# A nanobody against an Emiliania huxleyi U2A'/phosphoprotein 32 family A C-terminal domain-containing protein

Target sequence (possibly one domain of the protein): MSLEATIAQKTAGTDASEVLELVLDGVKASKVTGLNQFTKLKVLQLNGCGLTSLEEFPTLPNLQRLELADNALSDGLDHLQDAALMHLKASLPSLRELDMEGCAVAEEDAYRETVFEMLPQIKYLDGALAAARLLP

Starting nanobody (VHH): EVQLVESGGGVVQPGGSLRLSCAASGSTSNNNVRAWYRQAPGKQRELVALIVSTGNSASADSVKGRFTISRVNAKDTVYLQMNSLRPEDTALYYCYMLLHGEFSTSIYWGQGTLVTVSS

Computed backbone of the complex, before any changes:
Amino acid sequence: MSLEATIAQKTAGTDASEVLELVLDGVKASKVTGLNQFTKLKVLQLNGCGLTSLEEFPTLPNLQRLELADNALSDGLDHLQDAALMHLKASLPSLRELDMEGCAVAEEDAYRETVFEMLPQIKYLDGALAAARLLP
Amino acid sequence: EVQLVESGGGVVQPGGSLRLSCAASGSTSNNNVRAWYRQAPGKQRELVALIVSTGNSASADSVKGRFTISRVNAKDTVYLQMNSLRPEDTALYYCYMLLHGEFSTSIYWGQGTLVTVSS
């Protein structure tokens, strides 16, 4: 079932602007689409979806937790810095928790340092706390 | 059909400033992302800065603290204020718009405006 069809099925009978959590784990997709109307969404799970790109990620102003474990996010930290993290920084201002464990990008040297530098809003990466995020 | 028109490029000495503008025409919604990309001779096109509809922005580390992206939604216009310019900032600068639809996105590019930083 496509990402579009799964979103429609899971939110049938509910106004998209009132949905707070959405679990789309295992739904095959190369990029994230169809979520622009979910303006109150706080939790989004997209584990194991085969995602290859975050550069067109929707603007979700209230999103606090994003799970992207076991996706196909690769091409090194330089590519991630060039577009994906910049896009997430601007699009997800409320983000506190990010999980990209099991993606090739998570195995790069300086991965944690780069992600926390580019996304200063997050507190947890792959379930582990950022020490710098604890300062007042 | 959306069209993007850049202006403000030119030749400037190192340490100087320029302000790029990009006006959008055609029917657009405010649900869009605006950005500036650049491409120097022999290099890949790279994202310089972007700004979402609510005004949140991000910029590349190479320009952080020197370049500021801003937008005026009432004019459908995005700006790039470039300060403390360096020779390595020499490039063709492209305006970019990502227009969000329900289950699709549309991407539009300007023709580019040349910025040359030389002594």

The site has two sides. On one, target residues Ala83, Met86, His87, Lys89, Ala90 and Pro93 form a mostly helical patch that meets the binder's CDR2, with help from CDR1 and the framework. On the other, CDR3 lies against the target's helical Glu4 and loop residues Gly34, Asn36 and Glu56. Numbering is sequential along each chain, with no antibody scheme.

All structures and outcomes here reflect a prediction model's view of the interface, not laboratory measurement. Each trial mutates the best design so far, called the reference.

## CDR2 and CDR3 contacts

In trial 1, as a result of mutating asparagine 56 to valine, predicted affinity decreases sharply. Binder Asn56 rests against target Ala90 and Pro93, whereas the variant cannot be placed reliably. Valine looks suited to these nonpolar neighbors, but its branched side chain may disfavor the CDR2 turn that asparagine allows.

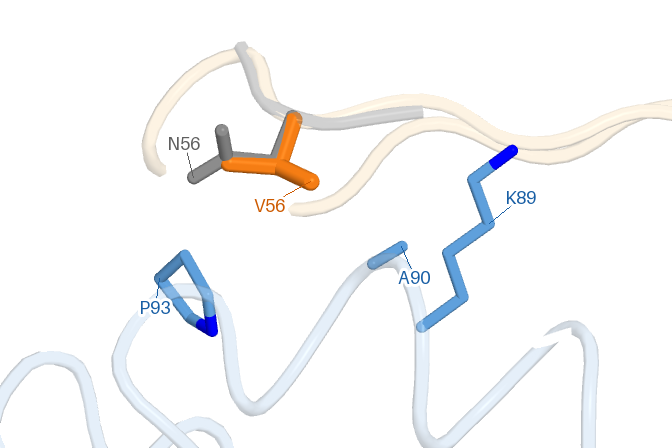
Asparagine 56 to valine, overlaid on the reference pose near target Lys89, Ala90 and Pro93, with the old side chain gray, the new one orange and target residues blue. Each close-up shows one of several predicted models, with close polar atoms joined by dashes; the text goes by what most predictions agree on, which may be fewer bonds.

Introduced into the binder in trial 2, phenylalanine 103 to methionine gives a predicted affinity that is badly compromised. The ring of Phe103 lies against target Glu4 and Gly34, and with methionine no dependable complex emerges. A flexible chain probably cannot replace a flat aromatic surface here.

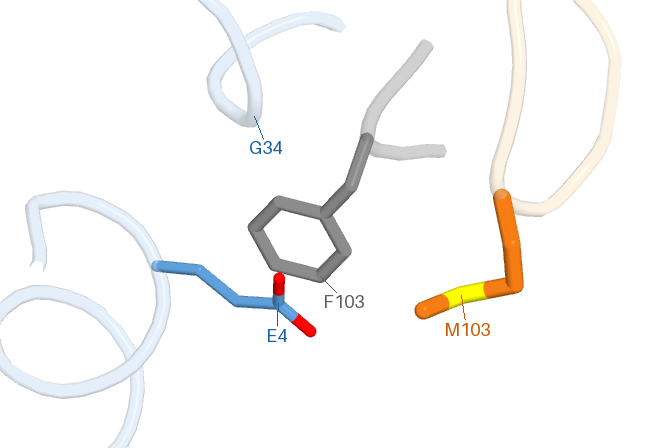
Phenylalanine 103 to methionine, overlaid on the reference pose beside target Glu4 and Gly34.

Trial 3 combines alanine 58 to phenylalanine with glycine 101 to threonine, and versus the reference it is predicted to bind far worse. Ala58 sits against target Met86 and Lys89, while the Gly101 backbone hydrogen-bonds to target Asn36. The variant's placement is uncertain. Crowding at 58 or strain at 101 could be responsible, but neither mutation is tested alone.

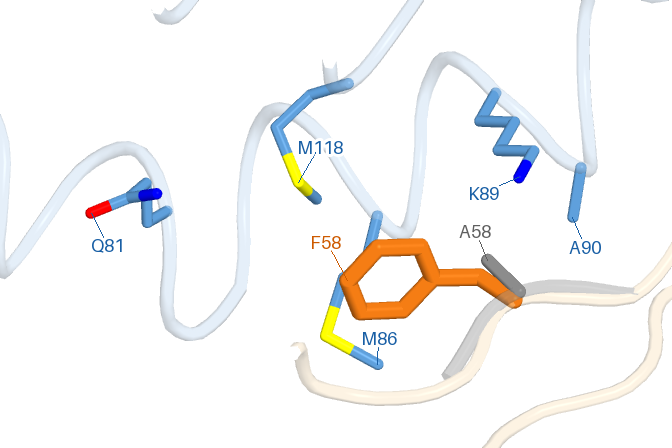
Alanine 58 to phenylalanine, overlaid on the reference pose near target Met86, Lys89 and Ala90.

## The CDR3 tip

Following glycine 101 to histidine in trial 4, the modelled complex is more stable. The backbone hydrogen bond to target Asn36 persists and the new side chain adds no contact, so the interface does not explain the gain. Replacing glycine may limit the loop's flexibility. The His101 design becomes the reference.

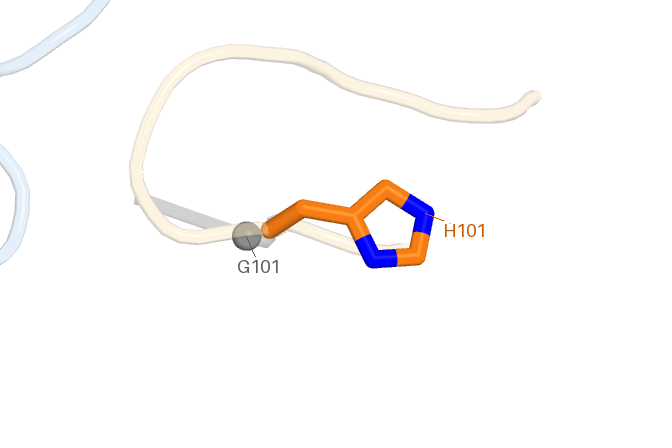
Glycine 101 to histidine, with no target residue close enough to be drawn.

In trial 5, as a result of glutamate 102 to proline together with phenylalanine 103 to tyrosine, predicted affinity falls steeply. Glu102 grazes target Gly34, Asn36 and Gln37, while proline brushes only Gly34. Tyrosine leans on target Glu4 just as phenylalanine does. These small differences do not account for so large a loss.

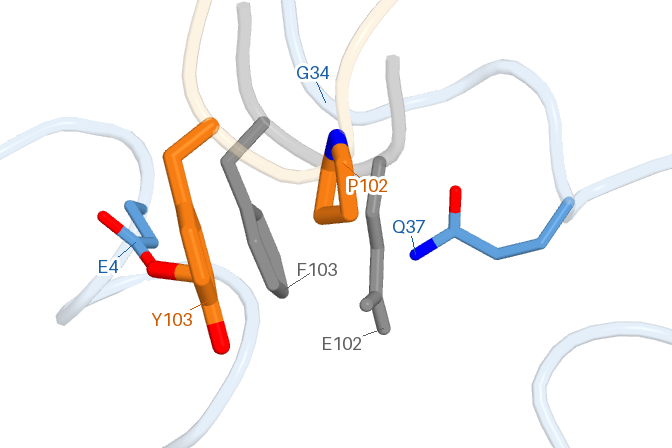
Glutamate 102 to proline and phenylalanine 103 to tyrosine, near target Glu4, Gly34 and Gln37.

Introduced alone in trial 6, glutamate 102 to proline gives a predicted affinity that is roughly conserved. Proline lightly touches target Gly34 and Leu35, and binder His101 loses its hydrogen bond to Asn36. The previous loss therefore seems to need the tyrosine, alone or in combination. The reference keeps Glu102.

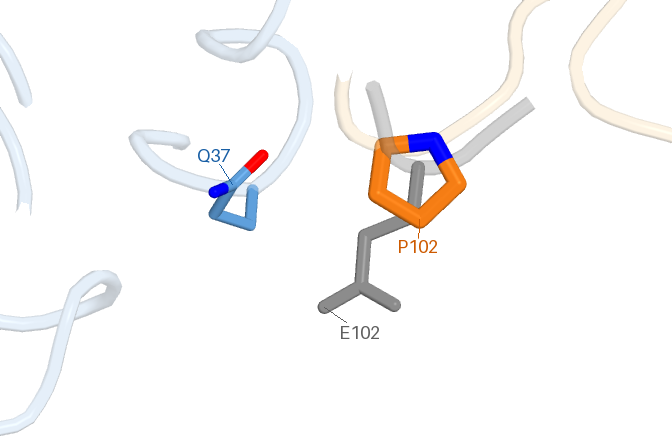
Glutamate 102 to proline, beside target Gln37.

## Around target Ala90, Glu56 and Met86

Versus the reference, valine 52 to asparagine in trial 7 is predicted to bind far worse. Val52 packs against target Ala90, and asparagine instead hydrogen-bonds to that residue's backbone. Elsewhere, binder Tyr96 gains a hydrogen bond to target Glu55 and Glu102 settles against target Gln37, but Phe103 leaves Glu4. The new polar bonds apparently do not repay the lost packing.

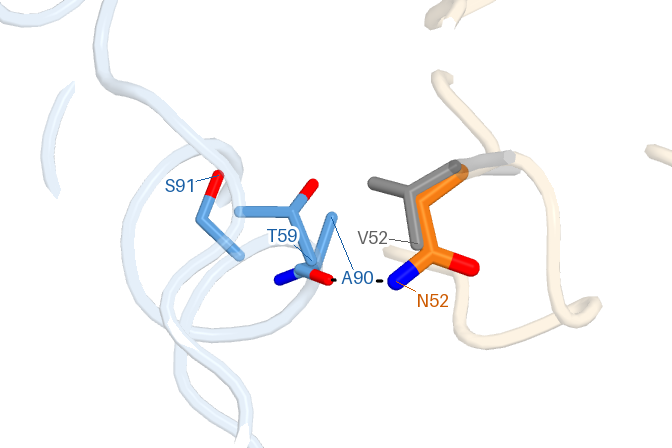
Valine 52 to asparagine, near target Thr59, Ala90 and Ser91.

Following leucine 98 to glutamate in trial 8, the modelled complex is much less stable. Leu98 lies against target Glu56, and the variant finds no reliable binding position. A carboxylate here would likely be repelled by Glu56 and would give up leucine's nonpolar surface.

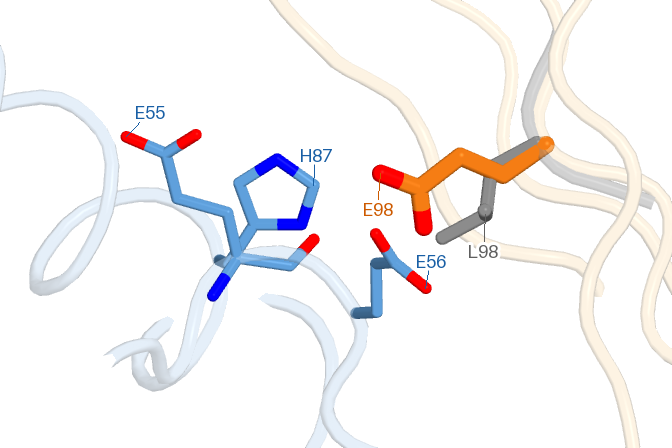
Leucine 98 to glutamate, overlaid on the reference pose near target Glu55, Glu56 and His87.

In trial 9, as a result of serine 59 to aspartate, predicted affinity holds about level. Serine only skims target Met86, and aspartate skims Met86 and Met118, while binder Glu102 gains contact with target Gln37. Position 59 seems peripheral enough to tolerate a charge. The reference is unchanged.

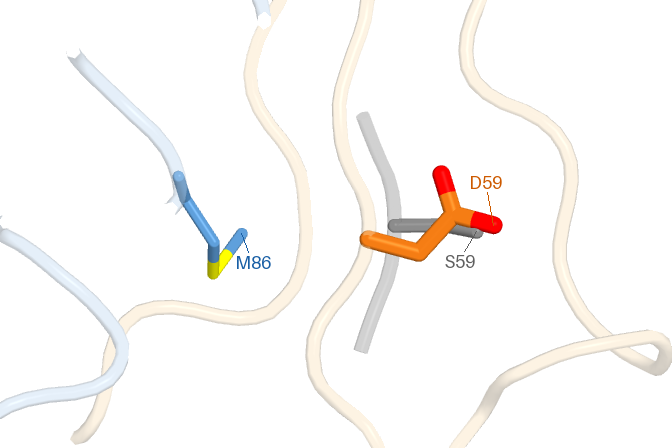
Serine 59 to aspartate, beside target Met86.

Introduced together in trial 10, valine 52 to asparagine and phenylalanine 103 to tyrosine give a predicted affinity that is compromised. Asn52 again trades packing on target Ala90 for a bond to its backbone. Tyr103 only grazes target Glu4, Gly34 and Gln37, where phenylalanine rests on Glu4. The loss is milder than with Asn52 alone, which hints that tyrosine is not harmful in every setting.

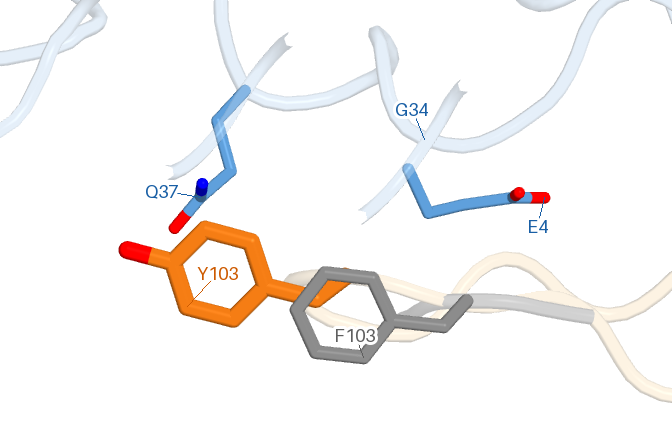
Phenylalanine 103 to tyrosine, near target Glu4, Gly34 and Gln37.

## The Asn36 loop and the central contacts

Versus the reference, asparagine 31 to histidine in trial 11 is predicted to bind far worse. Asn31, in CDR1, makes only glancing contact with target Asn36, yet the variant has no trustworthy placement. The bulkier ring may not fit beside this target loop.

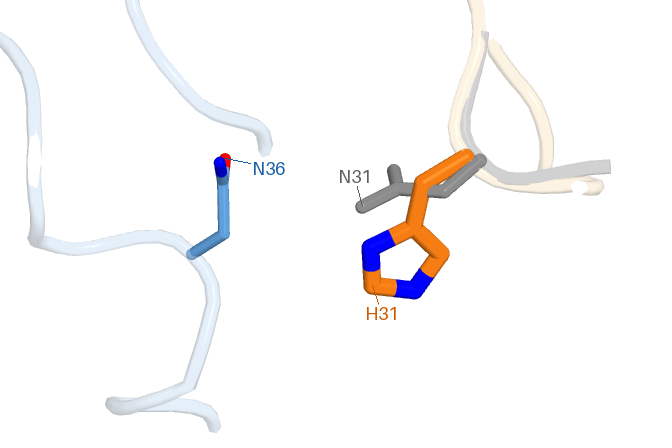
Asparagine 31 to histidine, overlaid on the reference pose beside target Asn36.

Following valine 52 to asparagine plus threonine 105 to serine in trial 12, the modelled complex is much less stable. Asn52 bonds to the target Ala90 backbone as before. Thr105 both packs against and hydrogen-bonds to target Glu56, whereas serine merely brushes Asn36 and Glu56. Binder Glu102 gains contact with target Gln37. Since Asn52 alone causes a large loss, serine's share is unknown.

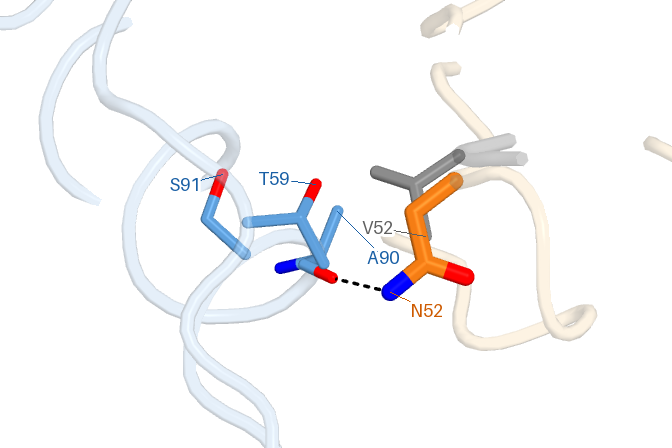
Valine 52 to asparagine, shown with target Thr59, Ala90 and Ser91.

In trial 13, as a result of leucine 98 to valine, predicted affinity drops sharply. Leucine reaches target Glu56, but the valine variant cannot be docked with confidence. Taken with the glutamate result, this suggests that position 98 needs leucine's length and shape as well as its nonpolar character.

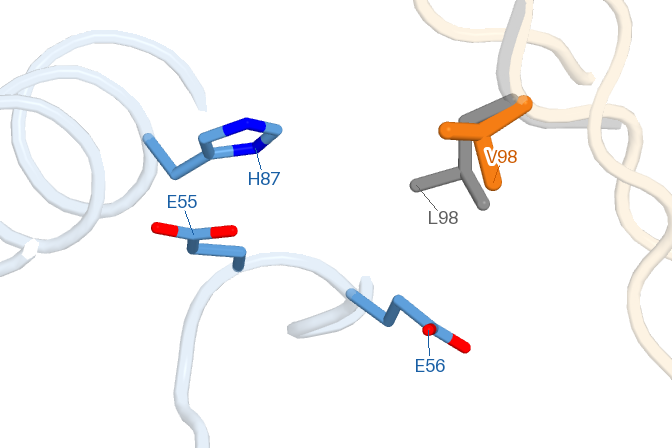
Leucine 98 to valine, overlaid on the reference pose near target Glu55, Glu56 and His87.

Introduced in trial 14, valine 52 to isoleucine gives a predicted affinity that is severely compromised. Valine's contact with target Ala90 gives way to an unresolved binding position. Isoleucine adds just one carbon, so this spot appears restrictive about size as well as polarity.

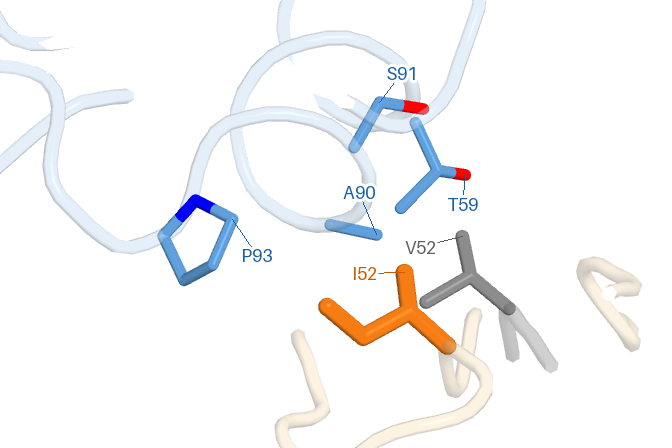
Valine 52 to isoleucine, overlaid on the reference pose near target Thr59, Ala90, Ser91 and Pro93.

## CDR1 and the neighboring loops

Trial 15 pairs asparagine 31 to aspartate with phenylalanine 103 to tyrosine, and versus the reference it is predicted to bind better. Where Asn31 grazes target Asn36, Asp31 packs against it and forms a hydrogen bond, plausibly because a carboxylate is a good acceptor for the amide. Tyr103 keeps the contact with target Glu4, and binder His101 loses its backbone bond to Asn36. This trial cannot divide the credit, and both mutations enter the reference.

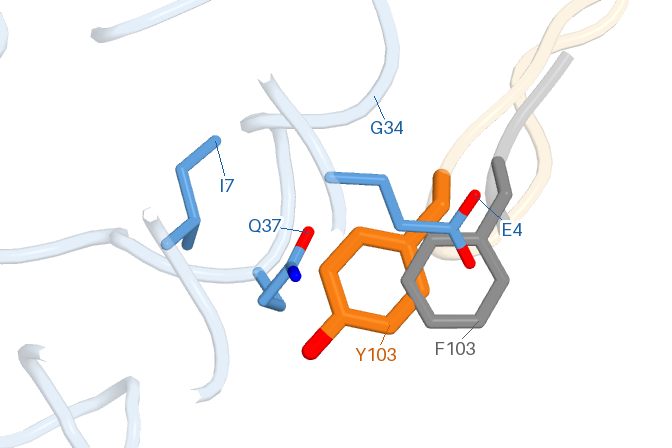
Phenylalanine 103 to tyrosine, near target Glu4, Ile7, Gly34 and Gln37.

Following asparagine 56 to valine in trial 16, the modelled complex is far less stable. Asn56 touches target Ala90 in this reference, and valine again leaves the placement uncertain. The same result in two backgrounds points to a local requirement of CDR2.

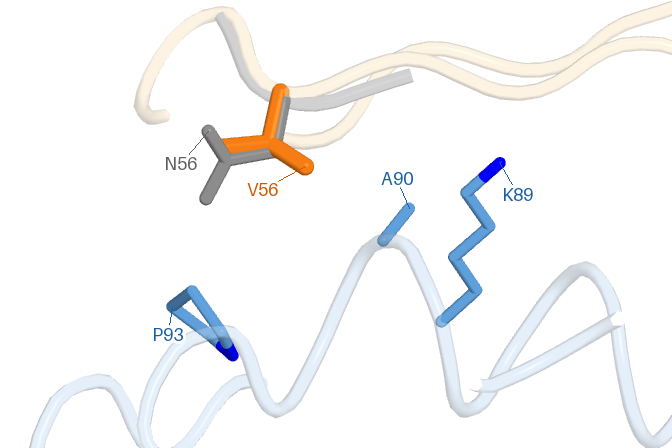
Asparagine 56 to valine, overlaid on the reference pose near target Lys89, Ala90 and Pro93.

In trial 17, as a result of glutamate 102 to proline, predicted affinity increases. Both residues only brush target Gly34 and Gln37, so their own contacts do not explain the gain. Proline may hold the loop in a shape that suits Tyr103. Because the same pair fares poorly with Asn31 in trial 5, the benefit appears to depend on Asp31. Pro102 joins the reference.

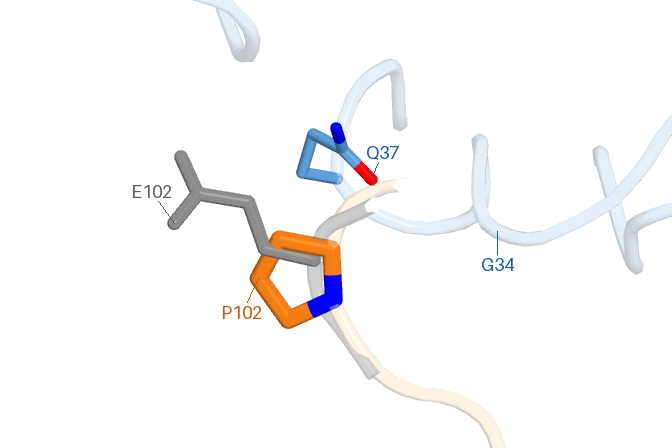
Glutamate 102 to proline, beside target Gly34 and Gln37.

Introduced in trial 18, tyrosine 103 to phenylalanine gives a predicted affinity that is compromised. In this reference, Tyr103 packs against target Glu4, Ile7 and Leu35 and makes a backbone-to-backbone hydrogen bond with Gly34. Phenylalanine keeps only the Glu4 and Ile7 contacts. The lost bond does not involve the hydroxyl, so that group presumably helps by positioning the residue. Tyr103 stays.

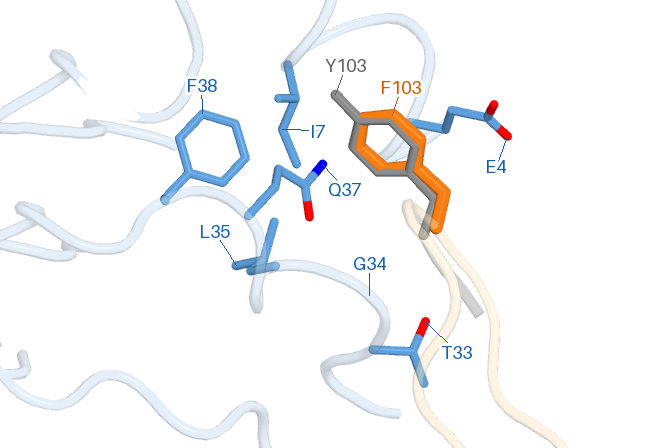
Tyrosine 103 to phenylalanine, near target Glu4, Ile7, Gly34 and Leu35.

## What the target wants

The best design comes from trial 17 and carries Asp31, His101, Pro102 and Tyr103. It is predicted to bind far better than the starting nanobody, with a confidently modelled interface.

Its sequence: EVQLVESGGGVVQPGGSLRLSCAASGSTSNDNVRAWYRQAPGKQRELVALIVSTGNSASADSVKGRFTISRVNAKDTVYLQMNSLRPEDTALYYCYMLLHHPYSTSIYWGQGTLVTVSS

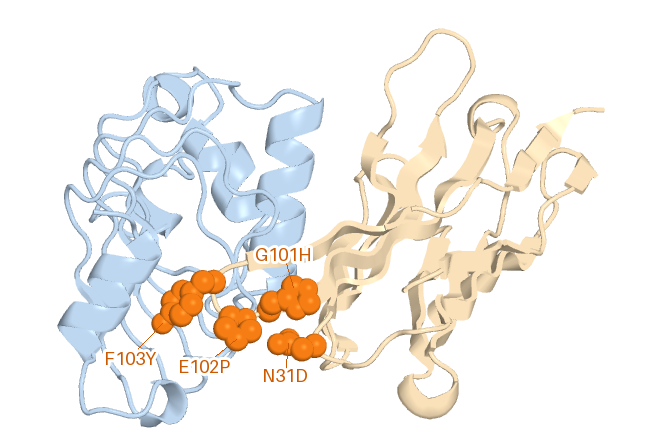
The final complex, with the target pale blue, the binder pale orange and side chains that differ from the start as orange spheres.

On the helical side, the predictions favor keeping the starting residues. Binder Val33, Leu47, Leu50 and Ala58 form a nonpolar surface against target Ala83, Met86, His87 and Lys89, though none is varied alone. Against target Ala90, they favor a small nonpolar valine at binder position 52 and asparagine at 56. Position 59 tolerates aspartate. Two like-charge pairs remain untested: binder Asp61 near target Glu117, and binder Lys64 near target Lys89.

On the loop side, target Glu56 is met by binder Leu98 and Ile107 and by a hydrogen bond from Thr105. Target Asn36 is met by binder His100 and a compact acceptor, Asp31. The predictions favor histidine over glycine at binder position 101 and an aromatic ring at 103, with tyrosine preferred alongside Asp31 and Pro102.

The predictions argue against histidine at binder position 31, asparagine or isoleucine at 52, valine at 56, glutamate or valine at 98, and methionine at 103. They also argue against using Pro102 and Tyr103 together while position 31 remains asparagine.